# Side-chain requirements of an antibody interface with an SRPBCC family protein

A tryptophan on a helix, with acidic residues on the turns to either side, is the most distinctive residue of the site examined here. The target is an SRPBCC family protein from Methanosarcinales, possibly a single domain of it, and the binder is an antibody Fv. All structures and effects on binding come from a structure prediction model, so they are plausible estimates rather than measurements.

Target sequence: MITSKIKFTVKASVEVVWAYLEDVRNYACTIPGCVSCKPTGYDTHHWLFDFRVGPFVKRMEIRGKTIELDPPHYGKWIGHSDDAIVSGETTIKSLENGNTGVMYTMEIEPESIILKCLTPLIKEKMVKDLKQYARNVKNHLE

Starting design: VH: QVQLVQSGAEVKKPGASVKVSCKAFGYTFTSNPMHWVRQAPGQGLEWVGWIKPKKGKTRYAQKFQGRVTMTRDTSISTAYMELSRLRSDDTAVYYCARLDPDEGFALSSWGQGTMVTVSS VL: DIQMTQSPSSVSASVGDRVTIACQASQYVNSRLNWYQQRPGKAPQLLIYKASNLHSGVPSRFSGSGSGTDFTLTINSLQPEDFATYYCQQLFFSPWTFGGGTKLEIK

Backbone model:
């Protein structure tokens, strides 16, 4: 289990931030390496990810499902691929100044031997990607 | 098979409190939020709030904030809703309902309802 | 709060008819819209979740459509047991609000 978390502030209301983040189609614009994320049915979604860690490069297909919602404050999804189980968890709250605090937690459970061997590099990649995710969300909404 | 069984009808005077129970059968009580929805006679449905039984976290509609308390007893798979400082416009049938993440986060199973009548 | 407006408030129709019920949200709710049926003196029952998906055991004559702000429930070939009040409900933004209901009367 590899876990990384980021906290950041968006200069927009909870209503605006929630409407953007709950729409899974927006992930292709915000999460580094995401080629596409499309709704496929009953809170299910299909992801294509270009995964690059050192010399290892693979386009991963992930079948995801939203498993928890507490609008407008919380959402959690889980995804399965041939190589890993992935999850994302979003918490948002209104701040005193009318801005929004966001916390996003990403978890990866490697299933393949190759990815298990790359655990430290995957962790480094996740930290960088979450920082870029936060910048992308702020750039879109501010 | 999921079943929610609620306590019996209540008659109260204005200013009193009422506590309605909802006992769950046929699923793991702590795995799903329990919602409360009310319906005044001849009127539509109104969401009151929810409780997550595992840790007891609650969220209430603003209209009820300060007057409603939702609790649970996980040892007997029972949720409770208490409404205080009752008014005549609180007269309604109160339903518990189980949220189902696998069906669009909809309220898939409902209790039979508890009539609460507030009269002087 | 997101207001949910149902129309018509009531409708009379004959067995075998096609009936359409509308639900409009005051703001965007994506597809987070459910439909419930309530027969007289009974608790509501889930019919349709996430705008268009039939709950287990619901007859195929029921269907739902829409996204964003405008949604419809359609009953094809109306049956006597379909006499009830129908409610839409959004769960996009708390508080979760219901429409005012549509009472279906069968002649």
């Amino acid at each position: 289990m590899i876990t990384s978390k980021i906290k950041f502030t968006v200069k927009a209301s909870v209503e605006v931030v929630w409407a953007y983040l709950e729409d899974v189609r927006n992930y292709a614009c915000t999460i580094p390496g995401c080629v596409s994320c499309k709704p496929t049915g009953y809170d299910t979604h299909h992801w294509l990810f270009d995964f690059r860690v050192g010399p290892f490069v693979k386009r991963m297909e992930i079948r995801g499902k939203t498993i928890e919602l507490d609008p407008p404050h919380y959402g959690k999804w889980i995804g399965h691929s041939d190589d890993a189980i992935v999850s994302g968890e979003t918490t948002i709250k209104s701040l005193e100044n009318g801005n929004t605090g966001v916390m996003y937690t990403m978890e990866i459970e490697p299933e393949s031997i190759i990815l298990k061997c790359l655990t430290p590099l995957i962790k480094e990649k996740m930290v960088k990607d979450l920082k870029q995710y936060a910048r992308n969300v702020k750039n879109h909404l501010e | 098979q999921v079943q929610l069984v609620q306590s019996g009808a209540e008659v109260k005077k204005p200013g009193a409190s009422v506590k309605v129970s909802c006992k769950a059968f046929g699923y793991t009580f702590t795995s799903n939020p329990m919602h409360w929805v009310r319906q005044a006679p001849g009127q539509g449905l109104e969401w009151v709030g929810w409780i997550k039984p595992k840790k007891g976290k609650t969220r209430y509609a603003q209209k009820f904030q300060g007057r409603v308390t939702m609790t649970r007893d996980t040892s007997i798979s029972t949720a409770y809703m208490e409404l205080s400082r009752l008014r005549s416009d609180d007269t309604a049938v109160y339903y518990c309902a189980r949220l189902d993440p696998d069906e669009g986060f909809a309220l898939s199973s409902w209790g039979q309802g508890t009539m609460v009548t507030v009269s002087s | 709060d997101i207001q949910m407006t149902q129309s018509p408030s009531s409708v009379s129709a004959s067995v075998g008819d096609r009936v359409t019920i509308a639900c409009q949200a005051s703001q965007y709710v994506n597809s987070r819209l459910n439909w419930y049926q309530q027969r007289p003196g009974k608790a509501p029952q889930l019919l349709i979740y996430k705008a268009s998906n039939l709950h287990s055991g619901v007859p195929s004559r029921f269907s739902g459509s829409g996204s964003g702000t405008d949604f419809t429930l359609t009953i094809n070939s109306l049956q006597p047991e379909d006499f009830a009040t129908y409610y839409c409900q959004q769960l996009f933004f708390s508080p979760w609000t219901f429409g005012g209901g549509t009472k279906l009367e069968i002649k």

Numbering is sequential along each chain and follows no antibody scheme. In the starting model, the heavy chain lies along target residues K65 to D70. The light chain meets the helix bearing target W18 and E22, the loop bearing Y42 and D43, and the prolines P71 and P72. Each mutant is made from, and compared with, the baseline, meaning the best design up to that point.

## 1. Light-chain L91→F/W96→L

The CDR-L3 double mutant L91→F/W96→L outperforms the starting design in silico by a wide margin. It becomes the baseline, and both mutations are carried forward. Light-chain L91 only grazes target P71, whereas F91 rests against both L69 and P71. Light-chain W96 originally sits against P71, but the leucine replacing it makes no lasting contact.

Coverage of the proline thus passes from one position to another, and the new ring plausibly fits this nonpolar patch better. Because the mutations arrive together, neither can be credited alone.

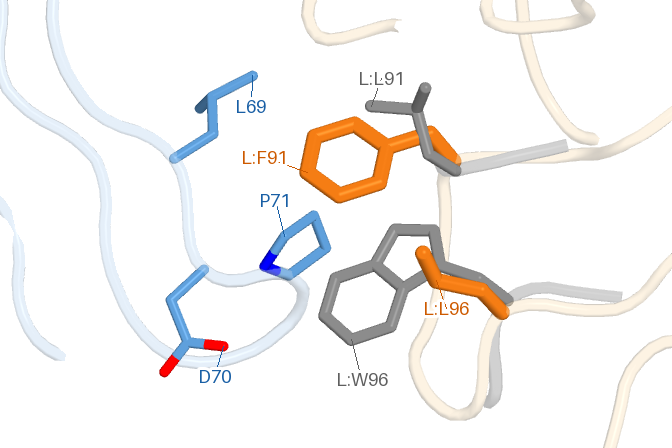
Light-chain L91→F/W96→L near target L69, D70 and P71, with old side chains in gray, new ones in orange and target residues in blue. These views use one predicted model apiece and draw its polar contacts as dashes; the discussion ignores those that don't recur across predictions.

## 2. Light-chain F92→V

F92→V, also in CDR-L3, is expected to hurt binding severely, and the baseline stands. Light-chain F92 lies against W18, A19 and E22 of the target helix and makes a backbone hydrogen bond to W18. With valine, the complex cannot be modelled reliably. A short, branched side chain probably cannot span the helical surface that the ring covers.

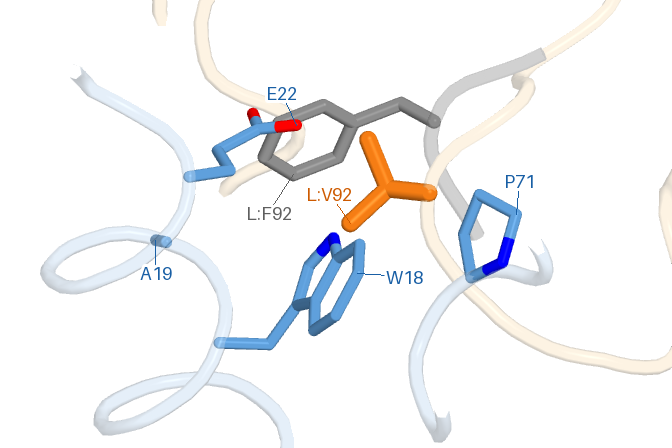
Light-chain F92→V beside target W18, A19, E22 and P71.

## 3. Heavy-chain K52→G

With K52→G in CDR-H2, the mutant underperforms in silico and is set aside. Heavy-chain K52 makes only marginal contact with target E68, and glycine has no stable contact at all. So small a change does not readily explain the result. The lysine may attract the acidic strand from a distance, or glycine may make the loop too flexible.

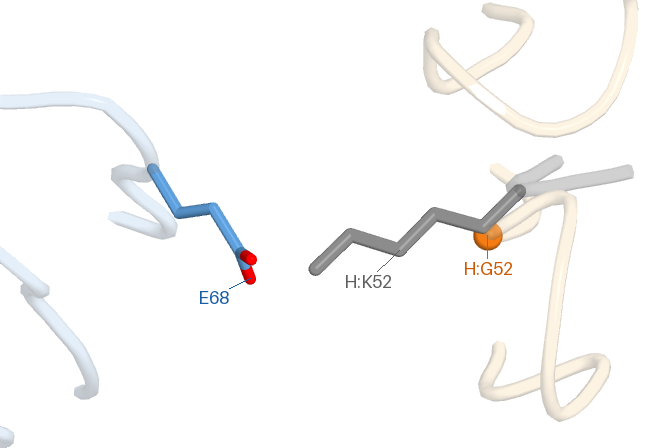
Heavy-chain K52→G near target E68.

## 4. Light-chain F92→L

The F92→L mutant greatly underperforms the baseline in silico and is not kept. No dependable binding mode replaces the one in which phenylalanine covers target W18, A19 and E22. Leucine is hydrophobic and larger than valine, so the two results together suggest that nonpolar character is insufficient here, and that the helix is better matched by a broad, flat ring.

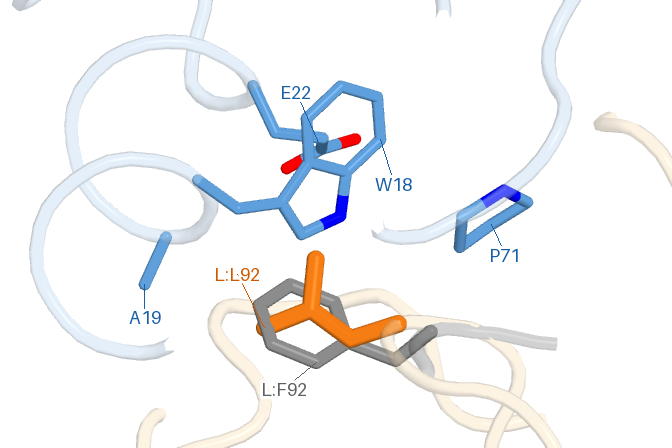
Light-chain F92→L with target W18, A19, E22 and P71.

## 5. Heavy-chain F105→D

In CDR-H3, F105→D is expected to hurt binding greatly, leaving the baseline unchanged. Heavy-chain F105 lies across target T66, I67, E68 and L69 and also reaches D43, linking the strand to the neighbouring loop. The aspartate mutant has no well-defined placement. It probably suffers both from losing the ring and from bringing a negative charge close to target D43 and E68.

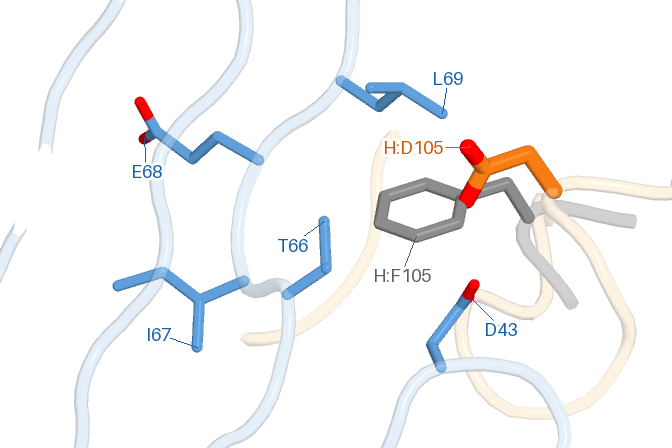
Heavy-chain F105→D against target D43 and T66 to L69.

## 6. Heavy-chain F105→R

F105→R also underperforms heavily in silico and is discarded. Arginine could in principle pair with target D43 or E68, yet the prediction settles on no trustworthy complex. Since both charges fare poorly, repulsion alone cannot account for this position's behaviour. The likelier common cause is the loss of the ring's close fit along the target strand.

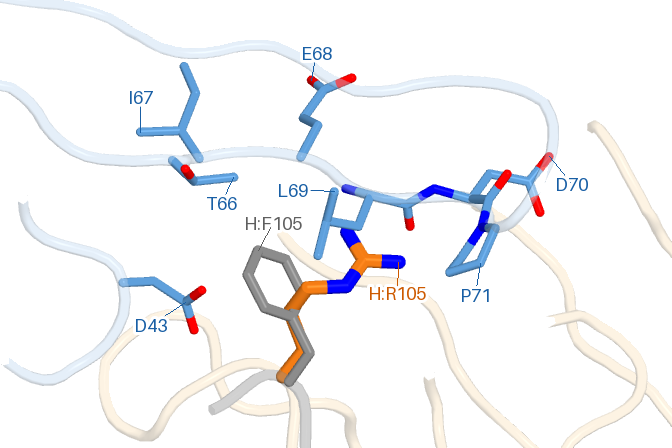
Heavy-chain F105→R, superimposed on the earlier design's pose, with target D43 and T66 to P71.

## 7. Heavy-chain R59→K/light-chain K50→N

Pairing R59→K in CDR-H2 with K50→N in CDR-L2 is expected to hurt, and neither mutation is retained. Heavy-chain K59 preserves the salt bridge to target D70 but gives up arginine's contact with H73. Light-chain N50 merely brushes target Y42 and D43, whereas the lysine lies against D43 and forms a salt bridge with it. Elsewhere, a backbone hydrogen bond between light-chain S94 and target P71 disappears.

Losing a charge pair on so acidic a surface is a reasonable explanation, although the two mutations are not separated.

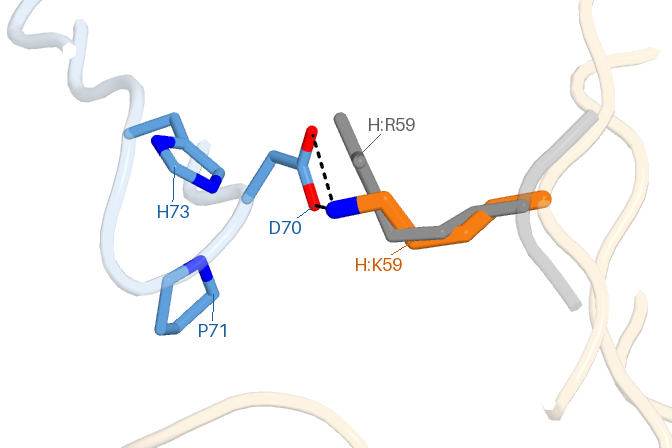
Heavy-chain R59→K near target D70, P71 and H73.

## 8. Heavy-chain D102→V

The CDR-H3 mutant D102→V underperforms sharply in silico, so the aspartate stays. Heavy-chain D102 forms a salt bridge with target K65, a positive charge in a largely acidic site. Valine cannot make that pair and offers only a glancing contact with target Y42. As this is a single mutation, it suggests that the salt bridge matters considerably.

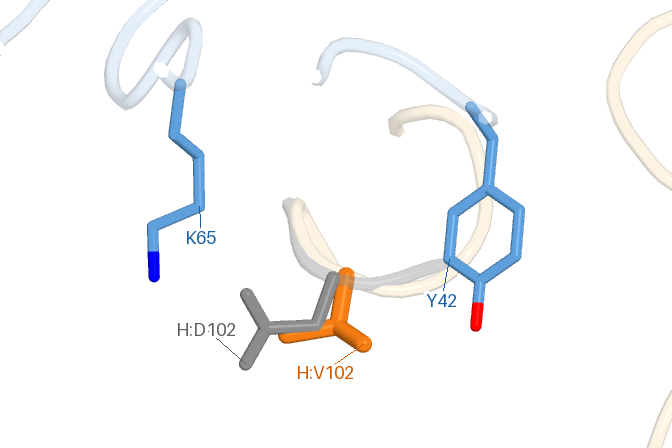
Heavy-chain D102→V with target Y42 and K65.

## 9. Light-chain R32→K/Y49→V

Together, R32→K in CDR-L1 and Y49→V in the framework are expected to hurt substantially, and the baseline holds. Light-chain R32 forms salt bridges with target E22 and D43, while light-chain Y49 leans on target Y42. The mutant's orientation is too uncertain for its contacts to be read. Lysine keeps the charge but lacks the broad guanidinium group that may let arginine engage both acids. The shortened side chain at position 49 could also contribute.

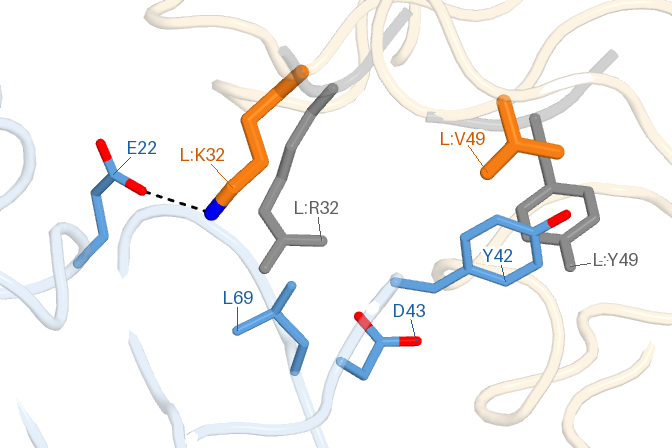
Light-chain R32→K/Y49→V among target E22, Y42, D43 and L69.

## 10. Heavy-chain R59→Y/light-chain R32→Y

Exchanging both arginines for tyrosine gives a mutant that underperforms badly in silico and is dropped. In the baseline, heavy-chain R59 pairs with target D70 and touches H73, and light-chain R32 pairs with target E22 and D43. No convincing complex emerges with the tyrosines. They can donate hydrogen bonds but cannot supply positive charge, which probably explains the loss, though its division between the positions is unknown.

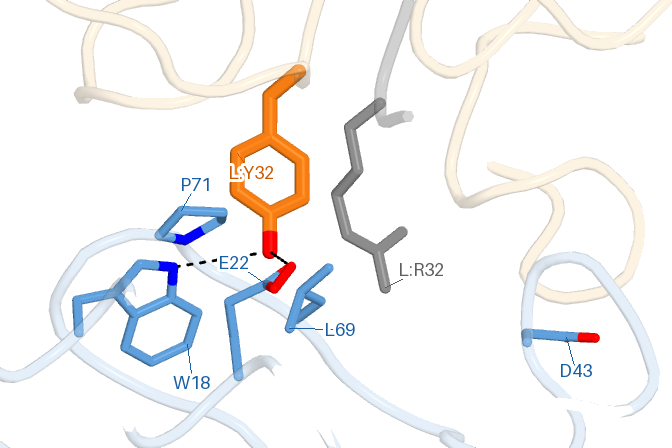
Light-chain R32→Y with target W18, E22, D43, L69 and P71.

## 11. Light-chain F93→S

F93→S in CDR-L3 is expected to hurt and is not carried forward. Light-chain F93 covers target V14, E15 and P72, where the start of the helix approaches the proline loop. Serine only skims P71 and P72. Light-chain N30 gains packing against target E22, but this apparently does not repay the lost nonpolar surface. The penalty is milder than for either mutation of the neighbouring light-chain F92.

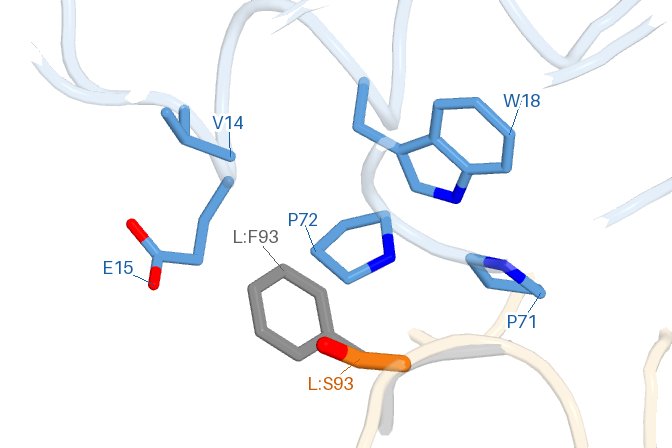
Light-chain F93→S near target V14, E15, W18, P71 and P72.

## 12. Light-chain R32→H

On its own, R32→H makes the design underperform by a large margin in silico, and the baseline is retained. The arginine's salt bridges to target E22 and D43 give way to an unresolved binding geometry. Histidine is shorter and mostly uncharged at neutral pH, so it presumably cannot link the two acids. Read alongside the lysine and tyrosine double mutants, this is consistent with a need for both the charge and the shape of arginine.

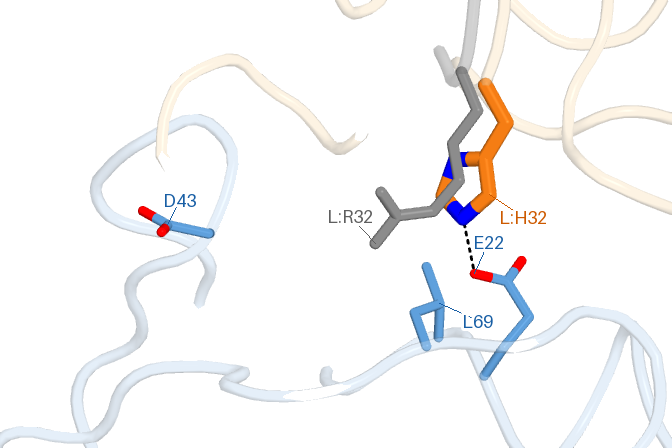
Light-chain R32→H beside target E22, D43 and L69.

## 13. Heavy-chain G104→L

The CDR-H3 mutation G104→L is expected to hurt severely and is rejected. Heavy-chain G104 scarcely meets target D43, yet with leucine the antibody can no longer be placed with confidence. Lost contacts do not explain this. There may be no room for a large side chain, or glycine may permit a backbone conformation that positions the adjacent heavy-chain F105.

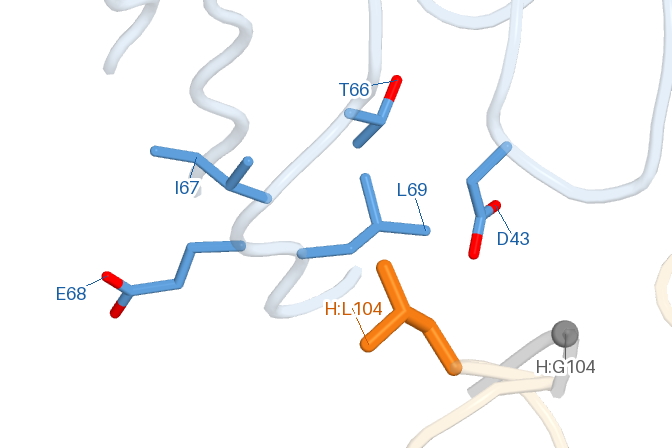
Heavy-chain G104→L near target D43 and T66 to L69.

## 14. Heavy-chain G104→K/light-chain N30→K

With G104→K in CDR-H3 and N30→K in CDR-L1, the mutant strongly underperforms in silico, so neither lysine is kept. The baseline has a hydrogen bond from light-chain N30 to target E22, while the mutant yields no reliable interface. Extra positive charge is evidently not enough to suit an acidic site. Replacing the glycine could account for the result, as with leucine, which leaves the effect of N30→K undetermined.

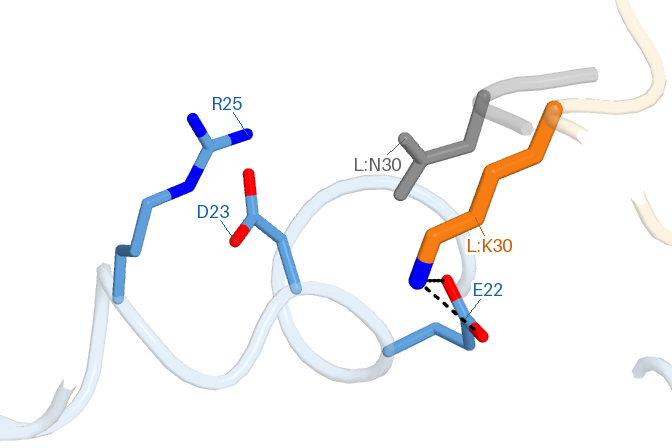
Light-chain N30→K with target E22, D23 and R25.

## 15. Light-chain Y49→I

The framework mutation Y49→I is expected to help, and this mutant becomes the baseline. Isoleucine rests against target Y42, as the tyrosine does, and the contact changes arise elsewhere. Light-chain K50 shifts its packing from target D43 to Y42 and gains a hydrogen bond to the Y42 backbone, while keeping its salt bridge to D43. Light-chain Y28 also comes to lie against target A19.

A more compact side chain may let the target loop settle against CDR-L2. The result hints that R32→K drives the loss in mutant 9, although valine need not behave like isoleucine.

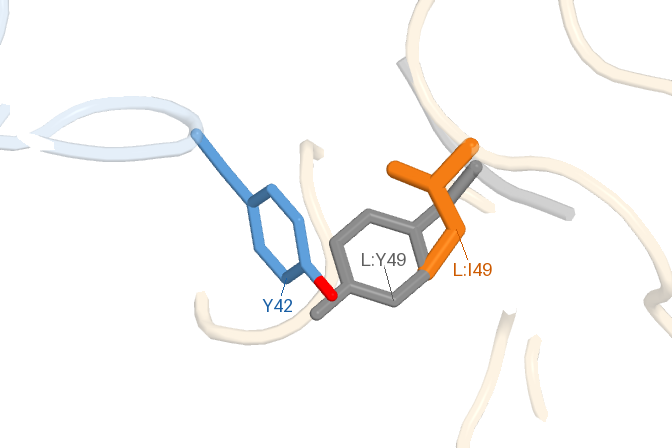
Light-chain Y49→I beside target Y42.

## 16. Heavy-chain F105→M/light-chain I49→L

Against the new baseline, F105→M/I49→L underperforms greatly in silico and is not adopted. The mutations alter both the heavy-chain contact with target D43 and T66 to L69 and the light-chain contact with target Y42, and the resulting complex is poorly defined. Flexible methionine may be a poor substitute for a rigid ring, in line with the other mutations of F105, but a cost from the leucine cannot be excluded.

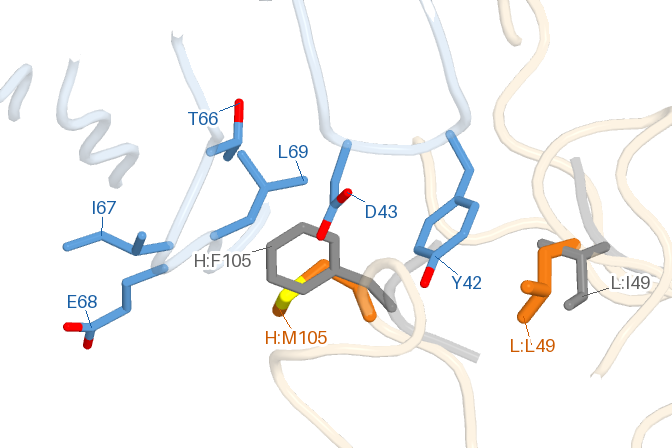
Heavy-chain F105→M/light-chain I49→L with target Y42, D43 and T66 to L69.

## 17. Heavy-chain F105→S

F105→S is expected to hurt a great deal, and the baseline remains. Serine is too small to reproduce phenylalanine's reach from target D43 across T66 to L69, and no credible arrangement is predicted. Because serine is uncharged, this strengthens the inference that losing the ring is itself costly.

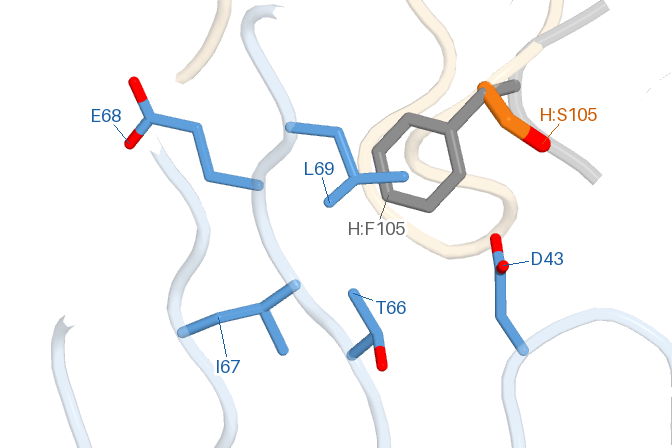
Heavy-chain F105→S against target D43 and T66 to L69.

## The final design and what the target favors

The best design overall is mutant 15, which carries light-chain Y49→I/L91→F/W96→L and an unchanged heavy chain. It far outperforms the starting design in silico, although its interface is predicted with only moderate confidence.

Final design: VH: QVQLVQSGAEVKKPGASVKVSCKAFGYTFTSNPMHWVRQAPGQGLEWVGWIKPKKGKTRYAQKFQGRVTMTRDTSISTAYMELSRLRSDDTAVYYCARLDPDEGFALSSWGQGTMVTVSS VL: DIQMTQSPSSVSASVGDRVTIACQASQYVNSRLNWYQQRPGKAPQLLIIKASNLHSGVPSRFSGSGSGTDFTLTINSLQPEDFATYYCQQFFFSPLTFGGGTKLEIK

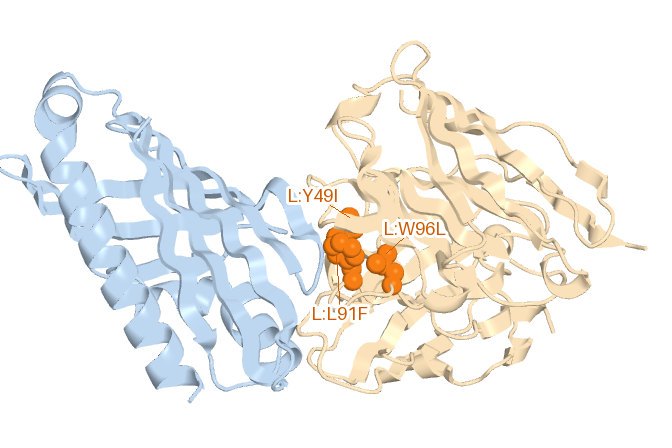
The whole final complex, with the target in pale blue, the binder in pale orange and the side chains that differ from the start as orange spheres.

The predictions favor an interface built on aromatic rings, above all heavy-chain F105 on the target strand and light-chain F92 on the helix. Light-chain F93 extends this surface toward target V14 and P72, and light-chain F91, introduced together with L96, covers target L69 and P71. Opposite target Y42, isoleucine is preferred to tyrosine at light-chain position 49.

Around these rings, the predictions favor charges with specific partners. The clearest cases are light-chain R32 between target E22 and D43, and heavy-chain D102 opposite target K65. In the final model, heavy-chain K52, heavy-chain R59 and light-chain K50 add salt bridges to target E68, D70 and D43, respectively. The changes to avoid, on this computed evidence, are trading the interface phenylalanines for aliphatic or polar residues, removing the matched charges, and placing a bulky side chain at heavy-chain G104.